Designing a nanobody against a Pseudomonadota transporter

Target, a Pseudomonadota transporter or possibly one domain of it: MSTPETPPPAPPASKPTQPRNPLHGVTLEAMVVGLADYFGWDELGQQIPIRCFQIDPSVGSSLKFLRKTPWAREKVESLYLFMLRDQRRNAQD

Starting nanobody, numbered sequentially along the chain: QVQLQESGGGLVQAGGSLRLSCAAAGRTLSNDDVGWFRQAPGKEREFVGTMNFRTGSTYYADSVKGRFIISRDNAKNTVYLQMNSLKPEDTAVYYCAAAILDSRKGDYEVYWGQGTQVTVSS

The two are predicted to dock like this:
């Protein structure tokens, strides 16, 4: 059974205005790069003990894993939000 | 490319314990993440916990942390879920899944077991 191609969308209707998503516009790649820079791969793999962070970690391999594993992506998103909060607190000092 | 089979489900009273098994065939689980998931009627499939099979490192959903323990037996190519202090809210079909790098495609695939029913009576 083939999936039908998505037709092009009609002219845009009003979108729901939900501007309060703190991850709006943040790509998964940006989150992984940011977490790896902030924690380092070793600490990141301790915080989130998944294969892509513990075994030959890289941004590319992490994206491949996380695209298939939404439960791990949720953990990445949560840790990224924690990092942003921690950065703001440290900058205030 | 891998077949996963859960077993050990059944009926248990609240406060009781049960151990589920997830046996893998067709591939040795050496570097793979293996996780447990559950789905109650009318609800979405929910993450329970996962293990990196090589390192033994685990993490769990908050709702089961401290009550459920994932372990493995390398010789049997099997992952276990020890469920303690069971609550009626733990009633669900439990699935195991493995995230496996397919070296020919250069990408990950997630393989699911068939599920085993756990019913916790009050």

All structures and binding effects described here come from computed predictions, not laboratory measurements.

Problem: Binder Tyr108 touches target Arg51, Lys64, Phe65 and Lys68, and Val110 touches target Lys68 and Trp71. Would changing tyrosine 108 to alanine and valine 110 to isoleucine compromise the hold?

Solution: Yes, severely, the prediction suggests. No reliable binding arrangement emerges, perhaps because alanine lacks the ring's reach. The starting nanobody remains the working design.

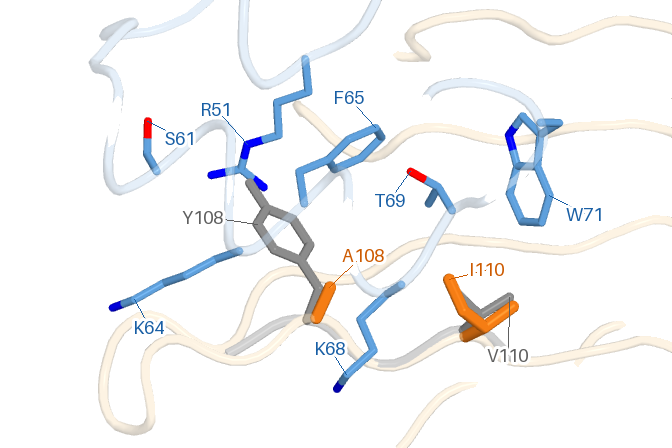
Tyrosine 108 to alanine and valine 110 to isoleucine, with old side chains gray, new ones orange, and target residues including Phe65 and Lys68 blue. Dashes in these pictures mark polar contacts in a single prediction; some don't hold up in repeat predictions, and the text doesn't count them.

Problem: Binder Asn52, in CDR2, hydrogen-bonds to target Gln54. Does asparagine 52 to valine make a better or a worse binder?

Solution: A better one, as modelled, and it becomes the working design. Valine rests against target Ile50 and Arg51, where its compact shape probably fits well. Binder Asn31 gains a backbone hydrogen bond to that arginine.

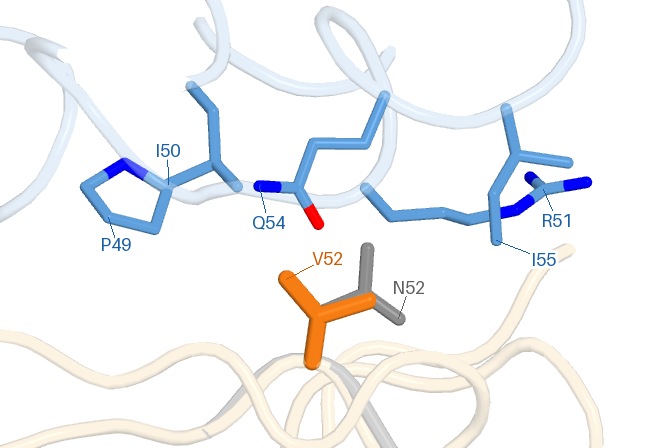
Asparagine 52 to valine, near target Ile50, Arg51 and Gln54.

Problem: Binder Thr55 hydrogen-bonds to target Gln54, and Leu101 grazes target Arg51. Would you expect threonine 55 to proline and leucine 101 to glutamine to loosen the hold?

Solution: Yes, greatly, in the prediction, which finds no convincing placement. Proline lacks the hydroxyl and may distort CDR2. Both are dropped.

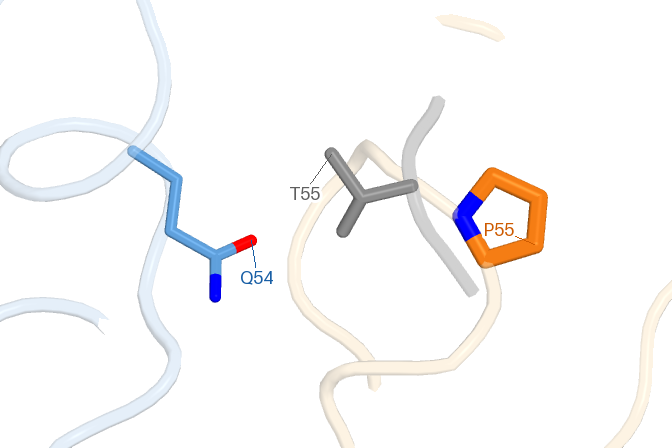
Threonine 55 to proline, near target Gln54.

Problem: Binder Asn31, in CDR1, has a backbone hydrogen bond with target Arg51. Would asparagine 31 to aspartate compromise binding?

Solution: Unlikely; the predicted hold stays about the same. Aspartate keeps that bond and touches target Ile55, but its charge forms no salt bridge. It is not adopted.

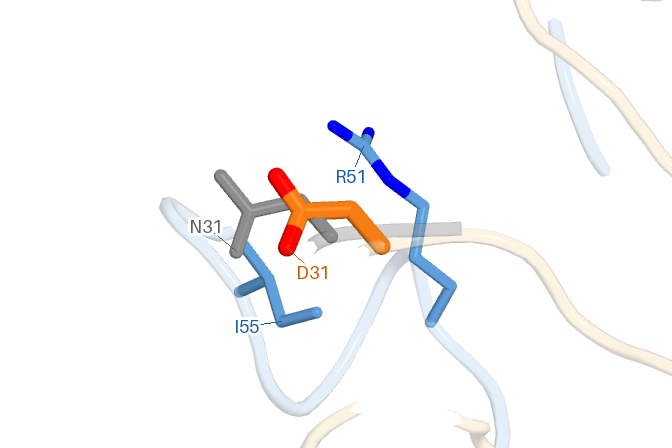
Asparagine 31 to aspartate, near target Arg51 and Ile55.

Problem: Binder Asp33 lies against target Ile50, Arg51 and Phe65, hydrogen-bonding to the arginine's backbone. Is aspartate 33 to glutamine better or worse?

Solution: Worse, by prediction, so aspartate stays. Glutamine keeps the bond and reaches target Trp71, but binder Val110 and Trp112 lose that ring. The longer side chain may nudge its neighbors away.

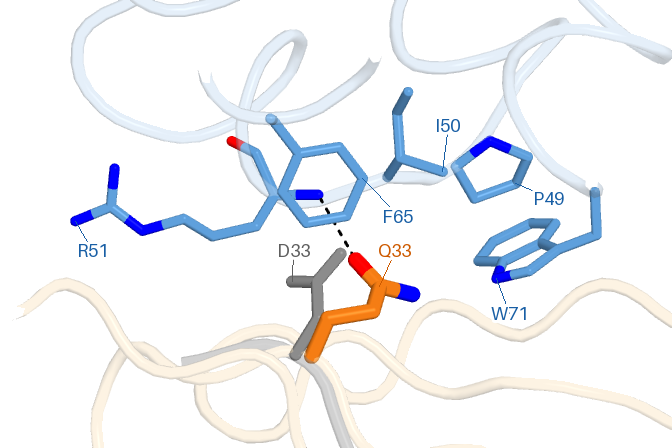
Aspartate 33 to glutamine, near target Ile50, Arg51, Phe65 and Trp71.

Problem: Binder Val52 sits against target Ile50 and Arg51. Would valine 52 to leucine loosen the hold?

Solution: Yes, the computed hold is far weaker, with no dependable pose. Leucine is also nonpolar, so its bulkier, forked end is the likely difficulty. Valine stays.

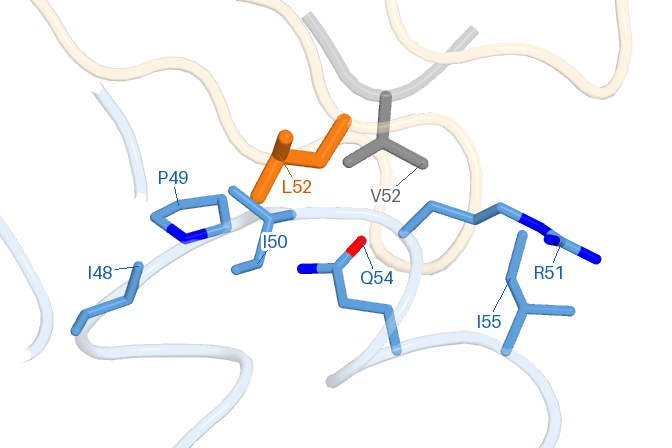
Valine 52 to leucine, near target Ile50 and Arg51.

Problem: Binder Thr50 grazes target Pro49, and Tyr59 touches target Pro49 and Lys75. In CDR3, Gly106 hydrogen-bonds through its backbone to target Lys64, and Val110 meets target Lys68 and Trp71. Would threonine 50 to aspartate, tyrosine 59 to arginine, glycine 106 to proline and valine 110 to alanine compromise binding?

Solution: Very likely; the prediction worsens sharply and settles on no pose. Arginine may be repelled by target Lys75, though any of the four could be responsible. None is kept.

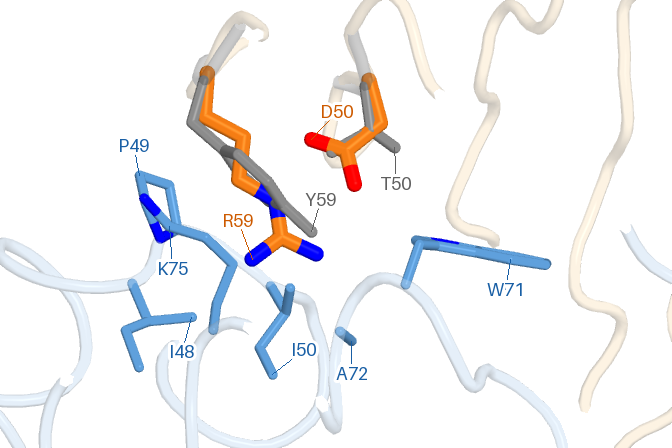
Tyrosine 59 to arginine and threonine 50 to aspartate, near target Pro49 and Lys75.

Problem: Binder Asn31 and Asp33 both hydrogen-bond with target Arg51, and Asp33 also touches target Ile50 and Phe65. Do asparagine 31 to tyrosine and aspartate 33 to tryptophan help or hurt?

Solution: They are predicted to hurt badly and are discarded. No credible complex forms, possibly because the large rings crowd this site.

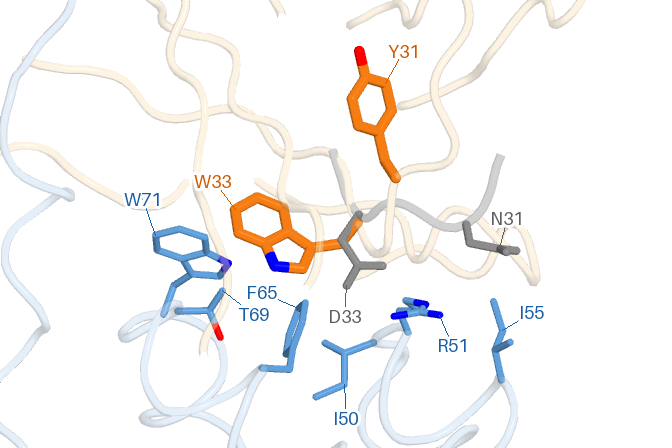
Aspartate 33 to tryptophan and asparagine 31 to tyrosine, near target Ile50, Arg51 and Phe65.

Problem: Binder Asn31 contacts target Arg51; Val52, target Ile50 and Arg51; Ala99, target Phe65; and Val110, target Lys68 and Trp71. Would asparagine 31 to aspartate, valine 52 to asparagine, alanine 99 to tyrosine and valine 110 to alanine loosen the hold?

Solution: Yes, as modelled, so the working design stands. Asp31 forms a salt bridge with target Arg51, and Tyr99 hydrogen-bonds to target Trp71. However, Asn52 makes only glancing contacts and Ala110 no steady ones, and the lost packing probably outweighs the new bonds.

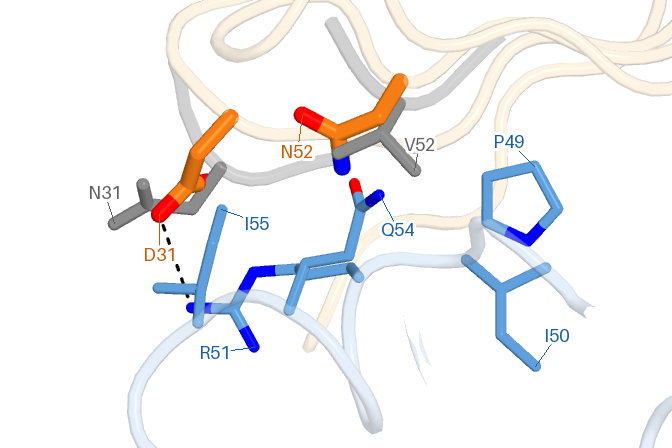
Valine 52 to asparagine and asparagine 31 to aspartate, near target Ile50, Arg51 and Ile55.

Problem: Binder Tyr59 touches target Pro49 and Lys75, and Ala99 touches target Phe65. Would tyrosine 59 to lysine and alanine 99 to serine compromise binding?

Solution: Yes, heavily, in the prediction, which cannot place this candidate reliably. Positive charge near target Lys75 is again a suspect, as is a polar group beside target Phe65. Neither is retained.

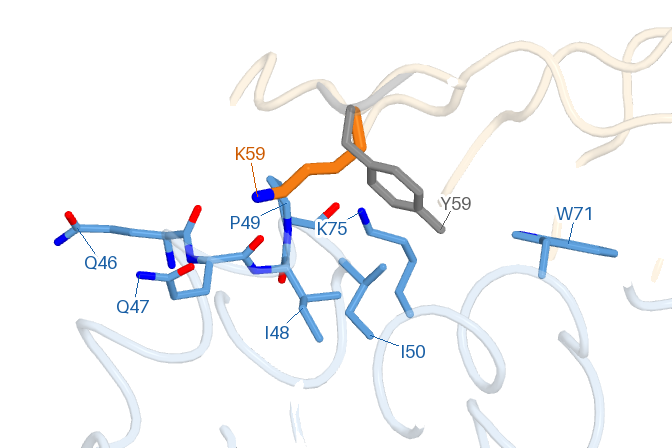
Tyrosine 59 to lysine, near target Pro49 and Lys75.

Problem: Binder Asn31 and, faintly, Leu101 contact target Arg51. Tyr59 meets target Pro49 and Lys75, and Gly106 meets target Lys64. Are asparagine 31 to aspartate, tyrosine 59 to tryptophan, leucine 101 to glutamine and glycine 106 to lysine better or worse together?

Solution: Better, by prediction, and all four enter the working design. Trp59 adds target Ile50, Trp71 and Ala72 to its contacts, and Lys106 lies along target Lys64. Binder Asp31 and Glu109 form salt bridges with target Arg51 and Lys68, respectively. The broader ring plausibly helps, but no substitution can be credited alone.

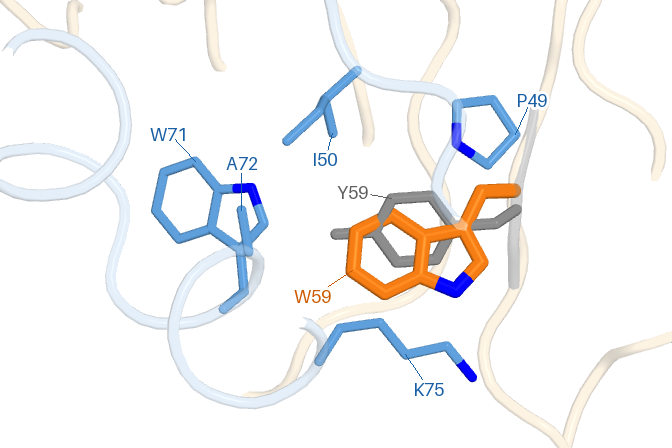
Tyrosine 59 to tryptophan, near target Pro49, Trp71, Ala72 and Lys75.

Problem: Binder Val52 touches target Ile50 and Arg51, and Thr58 brushes target Pro49. Would valine 52 to glutamine and threonine 58 to valine loosen the hold?

Solution: No, the predicted hold is about unchanged, and neither is adopted. Gln52 retains only target Arg51, while binder Lys105 gains a backbone hydrogen bond to target Lys64. Position 52 apparently need not be nonpolar.

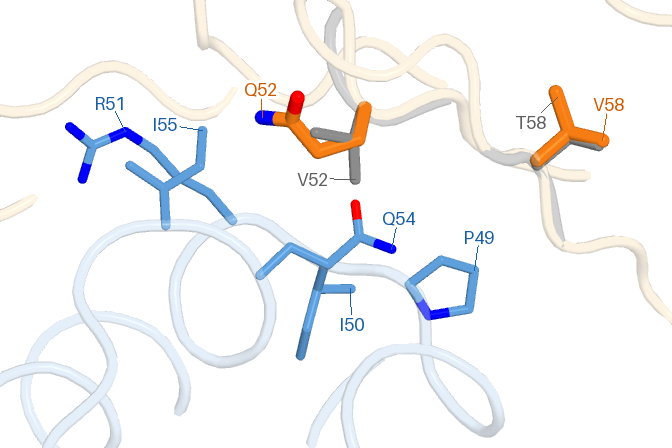
Valine 52 to glutamine and threonine 58 to valine, near target Pro49, Ile50 and Arg51.

Problem: Binder Asp31 pairs with target Arg51, which Gln101 skims. Trp59 covers the target patch around Pro49 and Trp71, and Ala99 touches target Phe65. Would aspartate 31 to asparagine, tryptophan 59 to tyrosine, alanine 99 to leucine and glutamine 101 to tyrosine compromise binding?

Solution: Yes, greatly, as computed, so all are rejected. Leu99 adds target Thr69, but Tyr59 loses target Ile50 and Ala72. The salt bridges from binder positions 31 and 109 also vanish, so several losses probably combine.

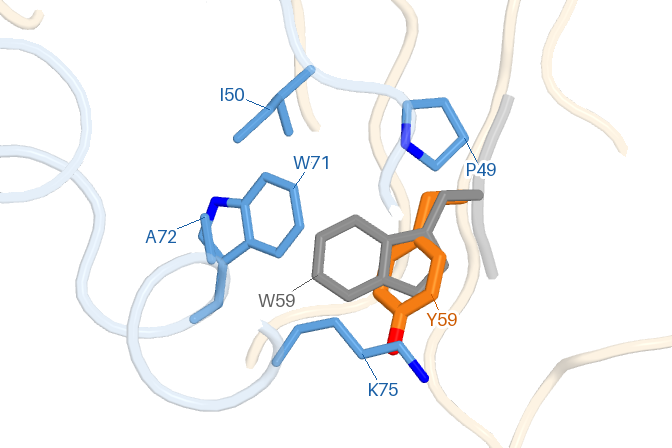
Tryptophan 59 to tyrosine, near target Pro49, Ile50 and Ala72.

Problem: Binder Asp33 touches target Ile50, Arg51 and Phe65, and Lys106 touches target Lys64. Do aspartate 33 to isoleucine and lysine 106 to glutamate make a better or a worse binder?

Solution: A much worse one, in the prediction, with no trustworthy pose. Isoleucine's side chain cannot hydrogen-bond to the target backbone, which may matter more than any attraction glutamate offers. Both are dropped.

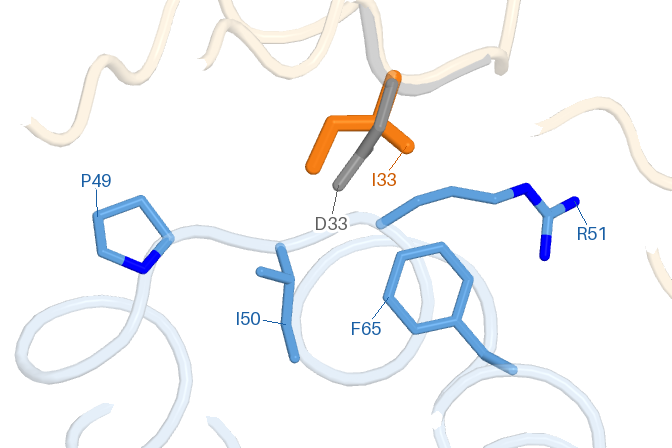
Aspartate 33 to isoleucine, near target Ile50, Arg51 and Phe65.

Problem: Binder Asp31 and, lightly, Gln101 meet target Arg51. Trp59 spreads over target Pro49, Trp71 and their neighbors, and Val110 touches target Lys68 and Trp71. Would aspartate 31 to asparagine, tryptophan 59 to tyrosine, glutamine 101 to tyrosine and valine 110 to tryptophan loosen the hold?

Solution: Yes, the modelled hold is far looser, and the working design stands. The binder shifts, Trp110 meets target Phe65 instead, and the same salt bridges disappear. Bulk at 110 may contribute, though the other three substitutions also fared badly without it.

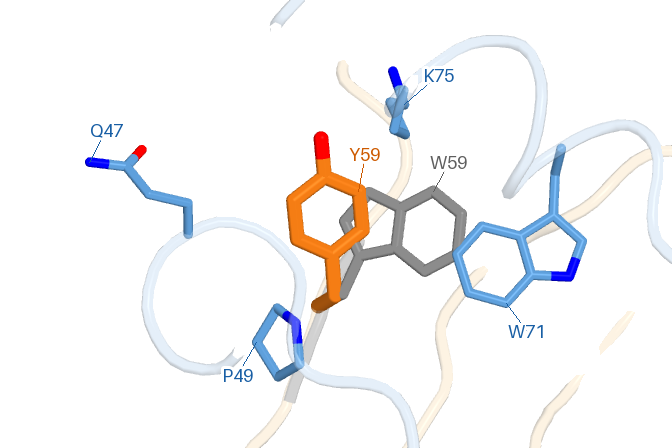
Tryptophan 59 to tyrosine, near target Pro49, Trp71 and Lys75.

Problem: In CDR3, binder Ala99 touches target Phe65, and Lys105 grazes target Lys64. Would alanine 99 to proline and lysine 105 to threonine compromise binding?

Solution: Unlikely; the predicted hold tightens, and both are kept. Pro99 touches target Phe65 and Thr69, and binder Asp107 gains a salt bridge with target Lys64. Proline may steady the loop, and removing a positive charge may ease repulsion, but their effects are not separated.

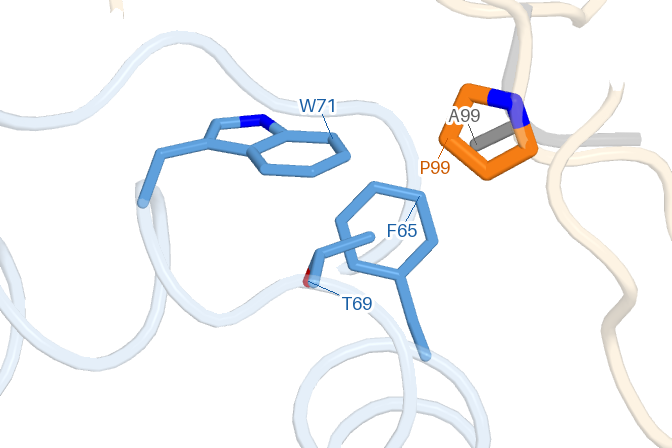
Alanine 99 to proline, near target Phe65 and Thr69.

This candidate is the best overall, predicted to bind far better than the start: QVQLQESGGGLVQAGGSLRLSCAAAGRTLSDDDVGWFRQAPGKEREFVGTMVFRTGSTWYADSVKGRFIISRDNAKNTVYLQMNSLKPEDTAVYYCAAPIQDSRTKDYEVYWGQGTQVTVSS

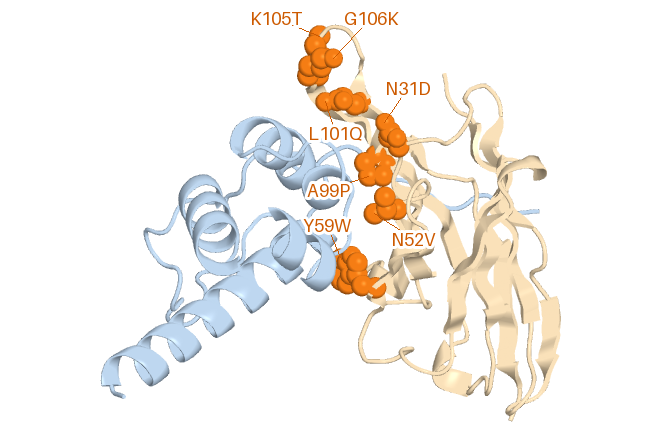
The final complex, with the target pale blue, the binder pale orange and substituted side chains as orange spheres.

The predictions favor a binder that surrounds target Phe65 and Trp71 with close packing. Binder Tyr108 and Pro99 meet the phenylalanine, while Val110, Trp59 and framework Phe37 and Phe47 meet the tryptophan. Around target Ile50 and Arg51, they favor a short hydrogen-bonding aspartate at binder position 33 and a compact valine at 52. Binder Thr55 and Ser57 supply hydroxyls to target Gln54, and Asp107 offers negative charge to target Lys64.

The predictions disfavor leucine at binder position 52 and glutamine at 33. On the less certain evidence of combined substitutions, they also argue against bulky nonpolar residues at 33, positive charge at 59, proline at 55, shrinking Tyr108 and resizing Val110.